The target is the cell division protein BolA from Gammaproteobacteria: METNQVETLLKDALSLDEIIVKANGSHYEVIAVGTCFDGLRRLKREQLIYGPLMDTIKDGTIHAVSIRAFTPDEWQKERKFILPQ

The starting antibody Fv, numbered sequentially along each chain: VH: EVQLQESGPSLVKPSQTLSLTCSVTGDSITYLKRSWIRKFPGNKLEYMGYIGARDRTYYHPSLKSRISITRDTSKNQYYLQLNSVTTEDTATYYCARRPLRYWGQGTSVTVSS VL: DIVLTQSPATLSVTPGDSVSLSCRASQSVDVNLHWYQQKSHESPRLLIKYTNLRASGIPSRFSGSGSGTDFTLSINSVETEDFGMYFCQQSYNNLLTFGGGTKLEIK

Predicted complex (target, then binder):
């Protein structure tokens, strides 16, 4: 599954401000930014991203996913430590 | 297992309000975009809009003046309200979750005097 | 609005035939093109998501291809259960749109 297909699936399911998907072999790293994460703990944020991907993971199209989910305010502070210049 | 089911009247008079309920089991409606779609006679499908996280809504531009999509997360239900209906609103109405993998069975609504 | 034009409107075939259904978008939808089957009195069934990914439980005789504006659903060796309506749908923006459909019927 291509990274742009993962990005588009997540944008389809959730109202996100920004989505970044990187692939390393069969492992995907998802960075998602959205107000839908306000007031939610890390595990719940991960569940929101994992849910739309569940069918794709169950059928073996995606092997493993690591998730980092931010509110827009959190992302403003963290992006420079995570994204290359 | 995720299930969606539409309920509401099968007959509505012109100028009245069409009100439908989507009842969801096996999944919470709180965060993902919850949609209404209708299928007209002649097999034309139309996306009507959604409600999602934090009660954010999107409506089809041609329906925006008369559509309302709301929800009650405590009942795990979301609702369609379509005001001032005409015979052109006669259709089968579906609720669905984006991505559109999970659909209800559909409910047929006729707008007639 | 992104208009999806499906062709042909009707496709009459014998079981065992292989067929291709076309969907053309009025503008690029990137990979955001999906295919559904709808039989009489049933809700739509997702077949192909994001151009070429089979949905869970869909037989391998169904495949999707294309990109941008031109997309194809292929059915290799049609079975009797495959007759019905087929729709394409785009999710490039919030206003999801559907094609007019292709009816697959027995010859």
């Amino acid at each position: 599954m291509e990274t742009n297909q993962v990005e588009t699936l997540l944008k389809d399911a959730l109202s996100l401000d920004e989505i970044i998907v990187k692939a390393n072999g069969s492992h995907y790293e998802v960075i998602a930014v959205g107000t839908c994460f306000d007031g939610l703990r890390r595990l719940k944020r991960e569940q929101l991203i994992y849910g739309p991907l569940m069918d794709t993971i169950k059928d073996g199209t995606i092997h493993a996913v690591s998730i980092r989910a931010f509110t827009p305010d959190e992302w403003q502070k963290e992006r420079k430590f995570i994204l290359p210049q | 297992e995720v299930q969606l089911q539409e309920s509401g009247p099968s007959l509505v008079k012109p100028s009245q309000t069409l009100s439908l309920t989507c009842s969801v089991t096996g999944d919470s409606i709180t965060y993902l975009k919850r949609s209404w779609i209708r299928k007209f006679p002649g097999n034309k499908l139309e996306y009507m809009g959604y409600i999602g996280a934090r009660d954010r809504t999107y409506y089809h531009p041609s329906l925006k003046s008369r559509i309302s999509i709301t929800r009650d997360t405590s009942k795990n239900q979301y609702y369609l309200q379509l005001n001032s209906v005409t015979t052109e609103d006669t259709a089968t109405y579906y609720c669905a979750r984006r991505p559109l993998r999970y659909w209800g069975q559909g409910t047929s609504v006729t707008v007639s005097s | 609005d992104i208009v999806l034009t499906q062709s042909p409107a009707t496709l009459s075939v014998t079981p065992g035939d292989s067929v291709s259904l076309s969907c053309r978008a009025s503008q690029s939808v990137d990979v955001n093109l999906h295919w559904y089957q709808q039989k009489s009195h049933e809700s739509p069934r997702l077949l192909i998501k994001y151009t070429n990914l089979r949905a869970s439980g869909i037989p391998s005789r169904f495949s999707g291809s294309g990109s941008g504006t031109d997309f194809t659903l292929s059915i290799n060796s049609v079975e009797t259960e495959d007759f019905g309506m087929y729709f394409c749908q785009q999710s490039y923006n919030n206003l999801l749109t559907f094609g007019g459909g292709t009816k697959l019927e027995i010859k």

All structures and binding outcomes here are computed predictions, not measurements.

Glutamate in place of heavy-chain Arg101, with aspartate in place of light-chain Asn94, is worth a look, because it is predicted to improve binding. Arg101 forms a salt bridge with target Asp55, whereas the glutamate puts a like charge beside it. Light-chain position 94 has no lasting contact in either form, and heavy-chain Leu32 and Pro99 lose some packing. The contacts do not explain the gain. This variant becomes the reference, the design on which replacements are made and against which they are judged.

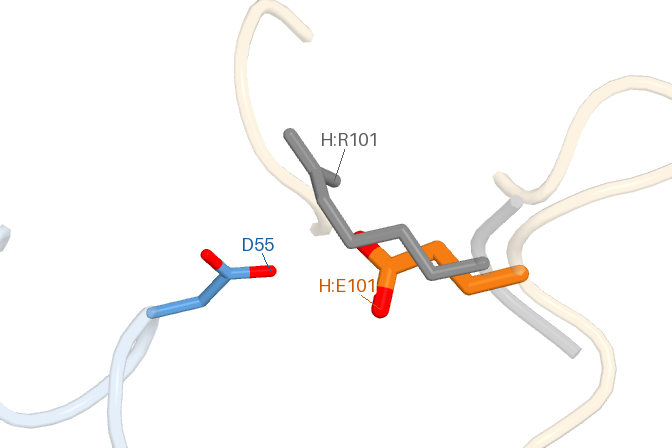
Glutamate in place of heavy-chain Arg101 near target Asp55, with the old side chain gray, the new one orange and the target blue. Here and below, any dashes link polar atoms that lie close in one sampled model; a bond that most other predictions lack is treated as absent in the text.

In simulations of the complex, the variant with threonine in place of heavy-chain Glu101 and glutamate in place of light-chain Asn52 is predicted to bind far less favorably than the reference. The replacements remove the like charge near target Asp55 and the amide that hydrogen-bonds to target Gln5. The variant cannot be placed reliably on the target, so its contacts are unknown. Neither replacement is kept.

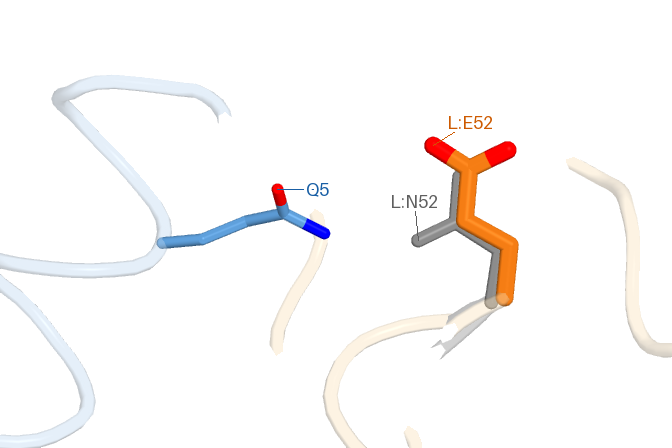
Glutamate in place of light-chain Asn52, overlaid on the reference pose near target Gln5.

The sequence containing leucine in place of heavy-chain Tyr31 and isoleucine in place of light-chain Asn52 is predicted to bind much more loosely. In the reference, the tyrosine lies against target Leu40, Lys44 and Leu48, and the asparagine hydrogen-bonds to target Gln5. Leucine has less reach and isoleucine cannot make that bond, but with no trustworthy pose these are only possible causes. The reference stands.

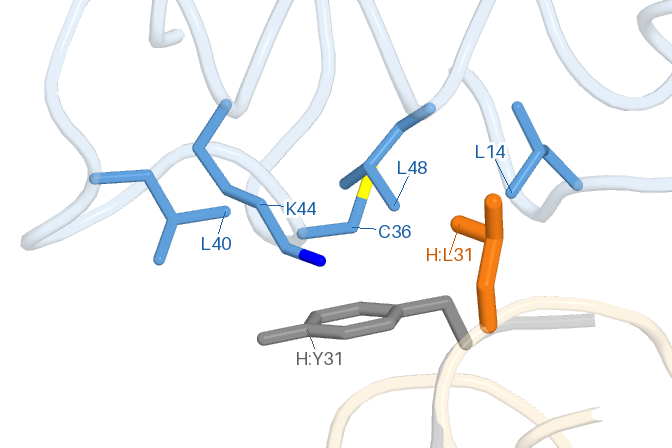
Leucine in place of heavy-chain Tyr31, overlaid on the reference pose near target Leu40, Lys44 and Leu48.

Phenylalanine in place of heavy-chain Arg54 deserves a look, because it impairs modelled binding. The ring keeps the arginine's contact with target Thr35 and adds target Cys36. That extra packing may not repay the loss of a positive charge near target Asp38. The arginine stays.

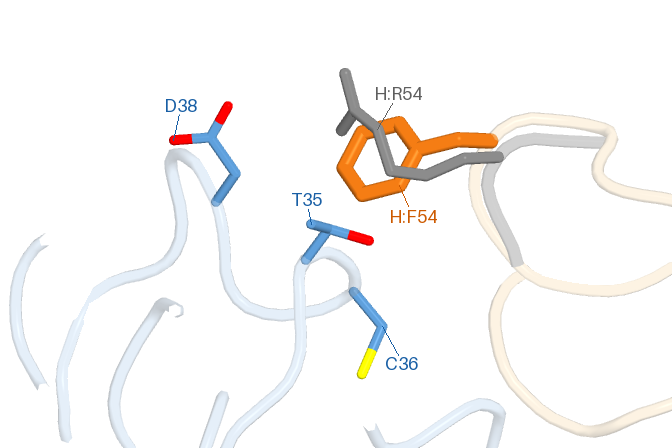
Phenylalanine in place of heavy-chain Arg54, beside target Thr35, Cys36 and Asp38.

In the modelled complex, the variant with tyrosine in place of heavy-chain Leu32 binds more favorably than the reference. Leucine touches target Ala13 and Leu14. Tyrosine keeps both, extends to target Leu48 and Pro52, and hydrogen-bonds to the Leu48 backbone. A long ring with a polar tip seems to suit this nonpolar patch and its accessible backbone. Elsewhere, light-chain Lys49 and Ser56 gain polar contacts with target Asp55, and heavy-chain Ala53 gains a backbone hydrogen bond to target Ser15. This variant is the new reference.

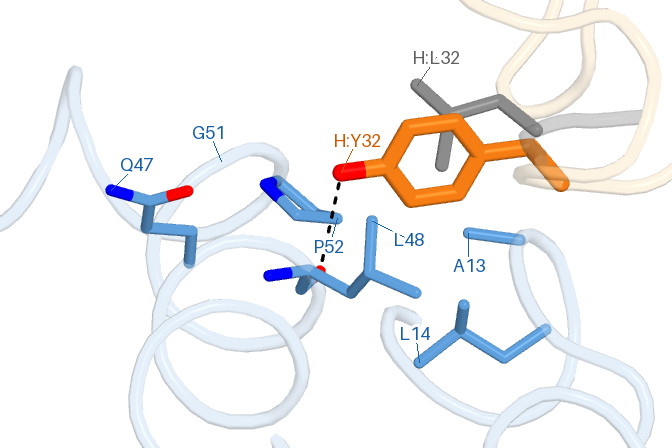
Tyrosine in place of heavy-chain Leu32, among target Ala13, Leu14, Leu48 and Pro52.

The sequence with alanine in place of heavy-chain Tyr31 and threonine in place of light-chain Val31 is expected to bind far more loosely. Alanine touches target Cys36 and Leu48 but falls short of Leu40 and Lys44. Threonine only grazes target Gln5, where valine rests, and light-chain Asn32 loses its hold on target Thr8. Losses on either chain could contribute, and both replacements are dropped.

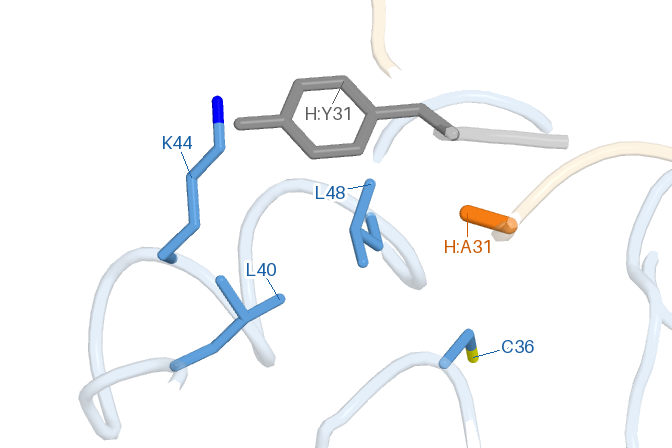
Alanine in place of heavy-chain Tyr31, with target Cys36, Leu40, Lys44 and Leu48.

Serine in place of both heavy-chain Gly52 and light-chain Leu53 is worth noting, because it hardly moves predicted binding. The heavy-chain serine gains a hydrogen bond to target Ser15, which glycine only brushes, while the light-chain serine gives up most of leucine's contact with target Met1. The light-chain polar contacts with target Asp55 also go. Gains and losses may cancel, and the reference is unchanged.

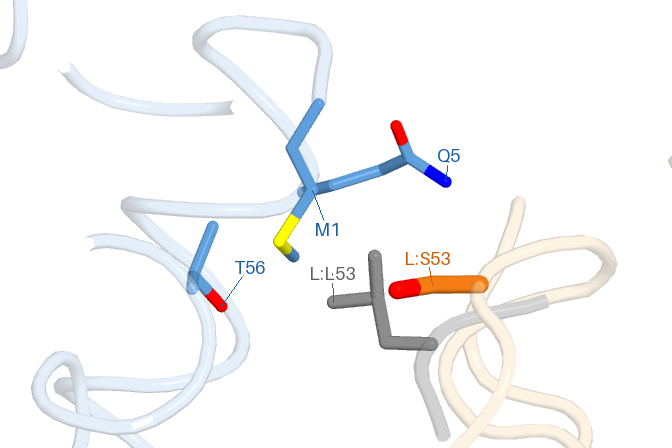
Serine in place of light-chain Leu53, near target Met1, Gln5 and Thr56.

In simulation, the variant with arginine in place of heavy-chain Tyr31 is predicted to bind less favorably than the reference. Arginine still meets target Leu40 and Leu48 and adds hydrogen bonds to the backbone of target Cys36 and Asp38, but it loses target Lys44. A broad ring probably covers this largely nonpolar surface better than a flexible, charged chain does. The tyrosine stays.

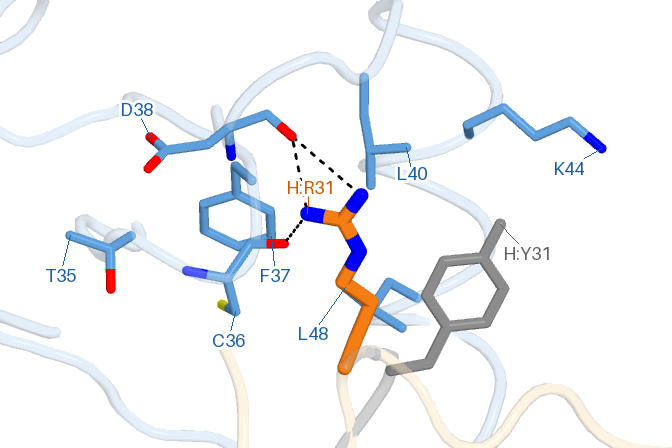
Arginine in place of heavy-chain Tyr31, with target Cys36, Asp38, Leu40, Lys44 and Leu48.

The sequence containing leucine in place of heavy-chain Tyr31 and serine in place of heavy-chain Tyr32 is computed to bind much more loosely. Leucine trades target Leu40 and Lys44 for Cys36 while keeping Leu48. Serine only skims target Ala13, losing the ring's packing and its bond to the target Leu48 backbone. The backbone pairing of heavy-chain Lys33 with target Ala13 also breaks, suggesting that the loop sits less securely without its rings. The variant is set aside.

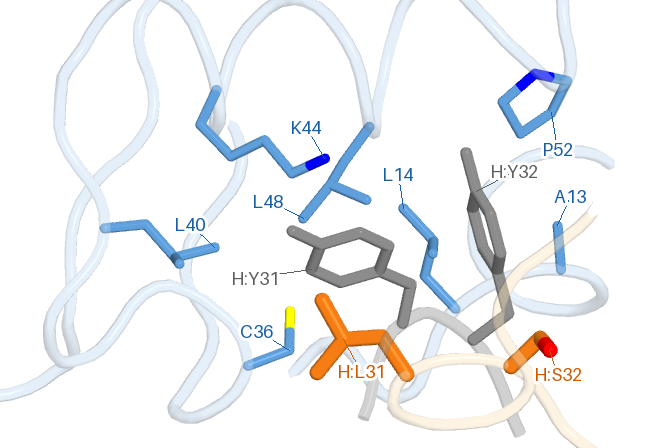
Leucine and serine in place of heavy-chain Tyr31 and Tyr32, with target Ala13, Leu40, Leu48 and Pro52.

Tryptophan in place of heavy-chain Arg34, with serine in place of light-chain Asp30, merits a look, because it improves predicted binding. Neither residue at heavy-chain position 34 holds a contact with the target, and light-chain position 30 just brushes target Asn4 either way. Heavy-chain Lys33 gains packing against target Leu14 and Ser15, and heavy-chain Arg56 against Ser15, while some polar contacts elsewhere disappear. The effect may be indirect, through the seating of the loops, and neither replacement can be credited alone. Both enter the reference.

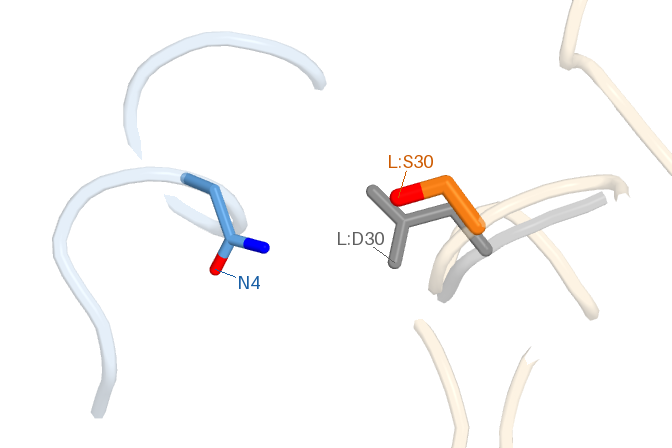
Serine in place of light-chain Asp30, near target Asn4.

In the simulated complex, the variant with valine in place of heavy-chain Tyr31 and isoleucine in place of heavy-chain Pro99 is expected to bind less favorably than the reference. Valine touches target Cys36 and Leu48 but misses Leu40 and Lys44. Isoleucine keeps proline's contacts with target Asp12 and Ala13 and adds Leu9. The missing ring plausibly outweighs that addition, though the effects are not separated. Neither replacement is carried forward.

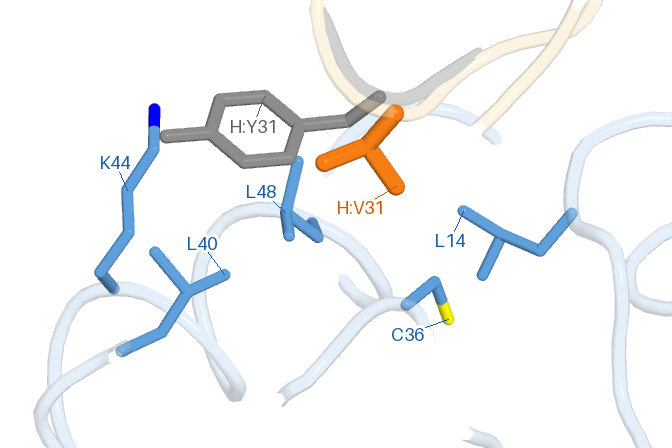
Valine in place of heavy-chain Tyr31, with target Cys36, Leu40, Lys44 and Leu48.

The sequence with isoleucine in place of light-chain Tyr50 is predicted to bind about as tightly as the reference. Isoleucine retains the backbone hydrogen bond to target Gln5 and the packing against target Thr8 and Leu9. It loses the hydrogen bond to target Asp12 but now leans on Gln5 too. Nonpolar bulk appears sufficient here, although the reference keeps its tyrosine.

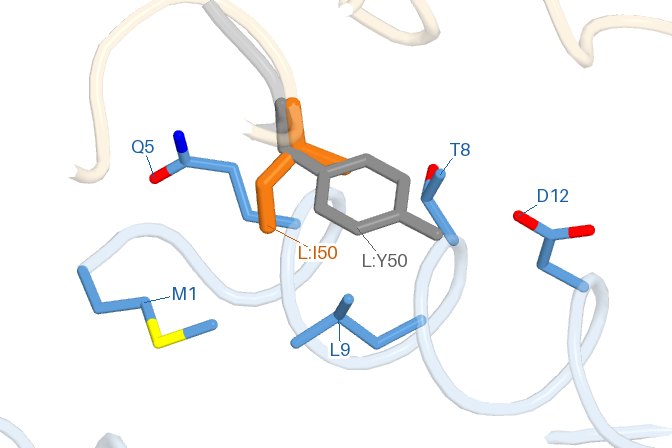
Isoleucine in place of light-chain Tyr50, beside target Gln5, Thr8, Leu9 and Asp12.

Phenylalanine in place of heavy-chain Tyr32 is worth a look, because it is predicted to impair binding. The ring still meets target Ala13, Leu14, Leu48 and Pro52, but without the hydroxyl there is no bond to the Leu48 backbone. Heavy-chain Lys33 also loses some packing, and heavy-chain Arg54 loses a salt bridge with target Asp38. The hydroxyl therefore seems to matter, perhaps by anchoring the loop, and tyrosine is retained.

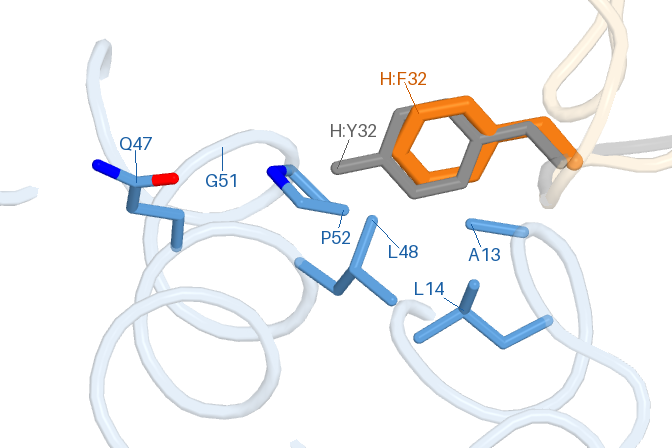
Phenylalanine in place of heavy-chain Tyr32, among target Ala13, Leu14, Leu48 and Pro52.

In simulations, the variant with methionine in place of heavy-chain Tyr31 and asparagine in place of light-chain Ser91 is computed to bind far less favorably than the reference. Methionine keeps target Leu40 and Leu48 but loses Lys44. Asparagine preserves serine's hydrogen bond to target Asp12 and adds packing there. Heavy-chain Lys33 and Ala53 lose their contacts with target Ala13 and Cys36, respectively, which points tentatively to the heavy-chain replacement. Both are discarded.

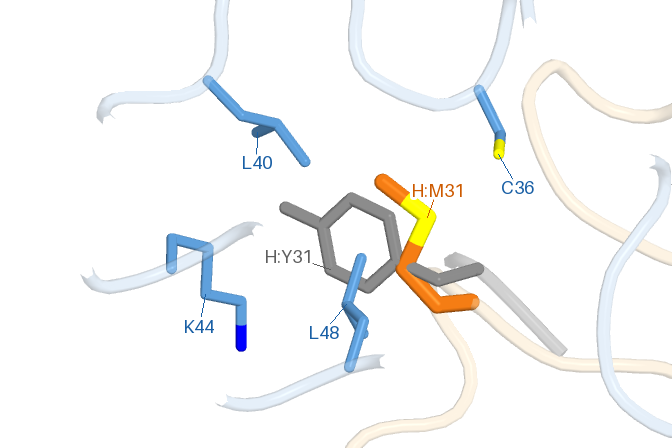
Methionine in place of heavy-chain Tyr31, with target Cys36, Leu40, Lys44 and Leu48.

The sequence containing leucine in place of heavy-chain Tyr31 and asparagine in place of heavy-chain Arg98 is expected to bind much more loosely. Leucine again reaches target Cys36 and Leu48 without Leu40 or Lys44. The short, neutral asparagine gives up arginine's salt bridge with target Asp12, and heavy-chain Tyr32 loses its bond to the target Leu48 backbone. Either replacement could be costly, and the reference stands.

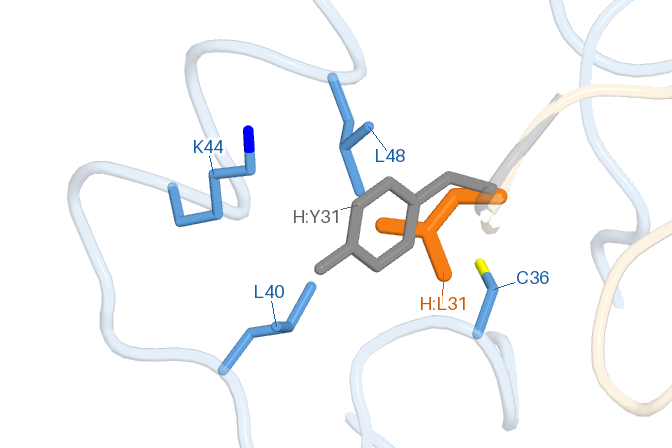
Leucine in place of heavy-chain Tyr31, with target Cys36, Leu40, Lys44 and Leu48.

Glycine in place of light-chain Asn32, with serine in place of light-chain Leu53, deserves a look, because it leaves computed binding about the same. Glycine loses the hydrogen bond and packing with target Thr8, and serine gives up close contact with target Met1 and Gln5. Light-chain Val31 picks up target Asn4. The lost contacts seem to contribute little, and the reference is unchanged.

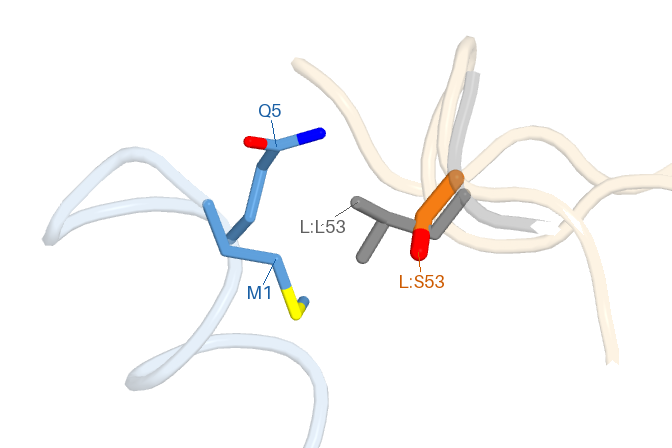
Serine in place of light-chain Leu53, near target Met1 and Gln5.

In the modelled complex, the variant with tryptophan in place of heavy-chain Tyr31 and serine in place of heavy-chain Lys33 is predicted to bind far less favorably than the reference. Tryptophan meets the same target residues as tyrosine. Serine keeps the backbone pairing with target Ala13 and hydrogen-bonds to target Ser15, but loses lysine's bond to the target Lys11 backbone and its packing along target Ala13, Leu14 and Ser15. The missing lysine, the bulkier ring or both may be responsible. Neither replacement is kept.

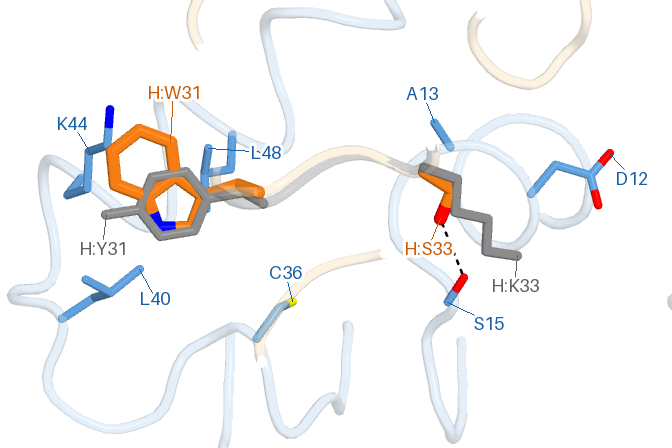
Tryptophan and serine in place of heavy-chain Tyr31 and Lys33, with target Ala13, Ser15, Leu40, Lys44 and Leu48.

The sequence with isoleucine in place of light-chain Leu53 and threonine in place of light-chain Ser56 is predicted to bind with essentially unchanged tightness. Isoleucine keeps target Met1 but loses Gln5, while threonine hydrogen-bonds to target Asp55, which serine hardly reaches. These look like minor or offsetting changes, and the reference stays.

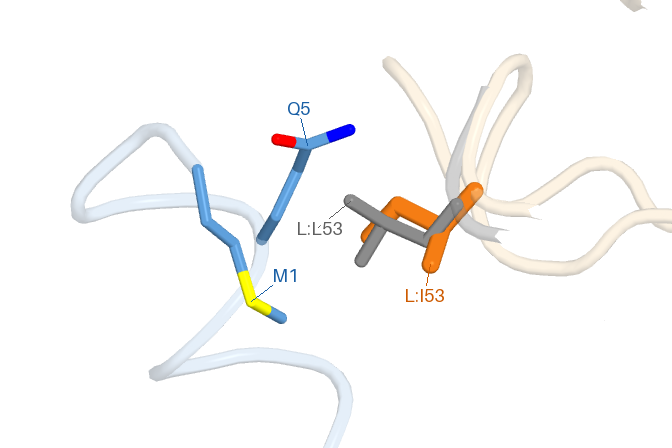
Isoleucine in place of light-chain Leu53, near target Met1 and Gln5.

The best design overall carries heavy-chain Tyr32, Trp34 and Glu101 with light-chain Ser30 and Asp94. It is predicted to bind far better than the starting Fv, and its interface is modelled with confidence.

Its sequence: VH: EVQLQESGPSLVKPSQTLSLTCSVTGDSITYYKWSWIRKFPGNKLEYMGYIGARDRTYYHPSLKSRISITRDTSKNQYYLQLNSVTTEDTATYYCARRPLEYWGQGTSVTVSS VL: DIVLTQSPATLSVTPGDSVSLSCRASQSVSVNLHWYQQKSHESPRLLIKYTNLRASGIPSRFSGSGSGTDFTLSINSVETEDFGMYFCQQSYNDLLTFGGGTKLEIK

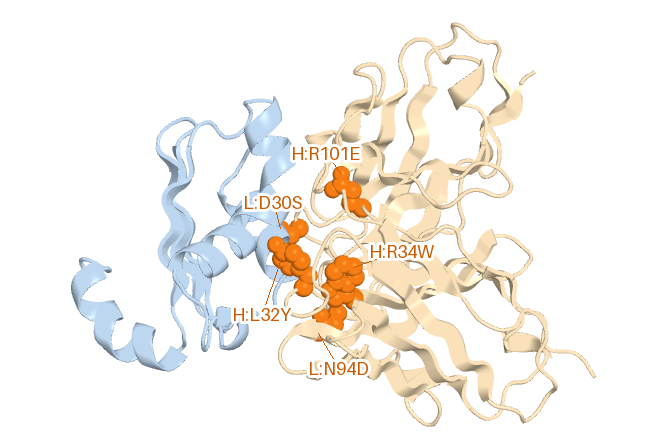
The whole final complex, with the target pale blue, the Fv pale orange and side chains that differ from the start as orange spheres.

The predictions favor an interface built around the first heavy-chain binding loop. Heavy-chain position 31 does best with tyrosine, lying across target Leu40, Lys44 and Leu48. Heavy-chain position 32 also favors tyrosine, with its ring against target Ala13, Leu14, Leu48 and Pro52 and its hydroxyl bonded to the Leu48 backbone. Long, positive side chains are favored around them: heavy-chain Arg54 by target Asp38 and, on evidence from paired replacements only, heavy-chain Lys33 along target Lys11 to Ser15 and heavy-chain Arg98 at target Asp12. Heavy-chain Glu101 with light-chain Asp94, and heavy-chain Trp34 with light-chain Ser30, help as pairs, for reasons the contacts leave unclear.

Light-chain positions 32, 50 and 53, facing the target's N-terminal region, tolerate the replacements tried. Light-chain Asn52 warrants more care, since both paired variants lacking it have no reliable pose. Above all, the predictions argue against replacing either of those heavy-chain tyrosines or trading heavy-chain Arg54 for a nonpolar ring, even when the new side chain adds contacts.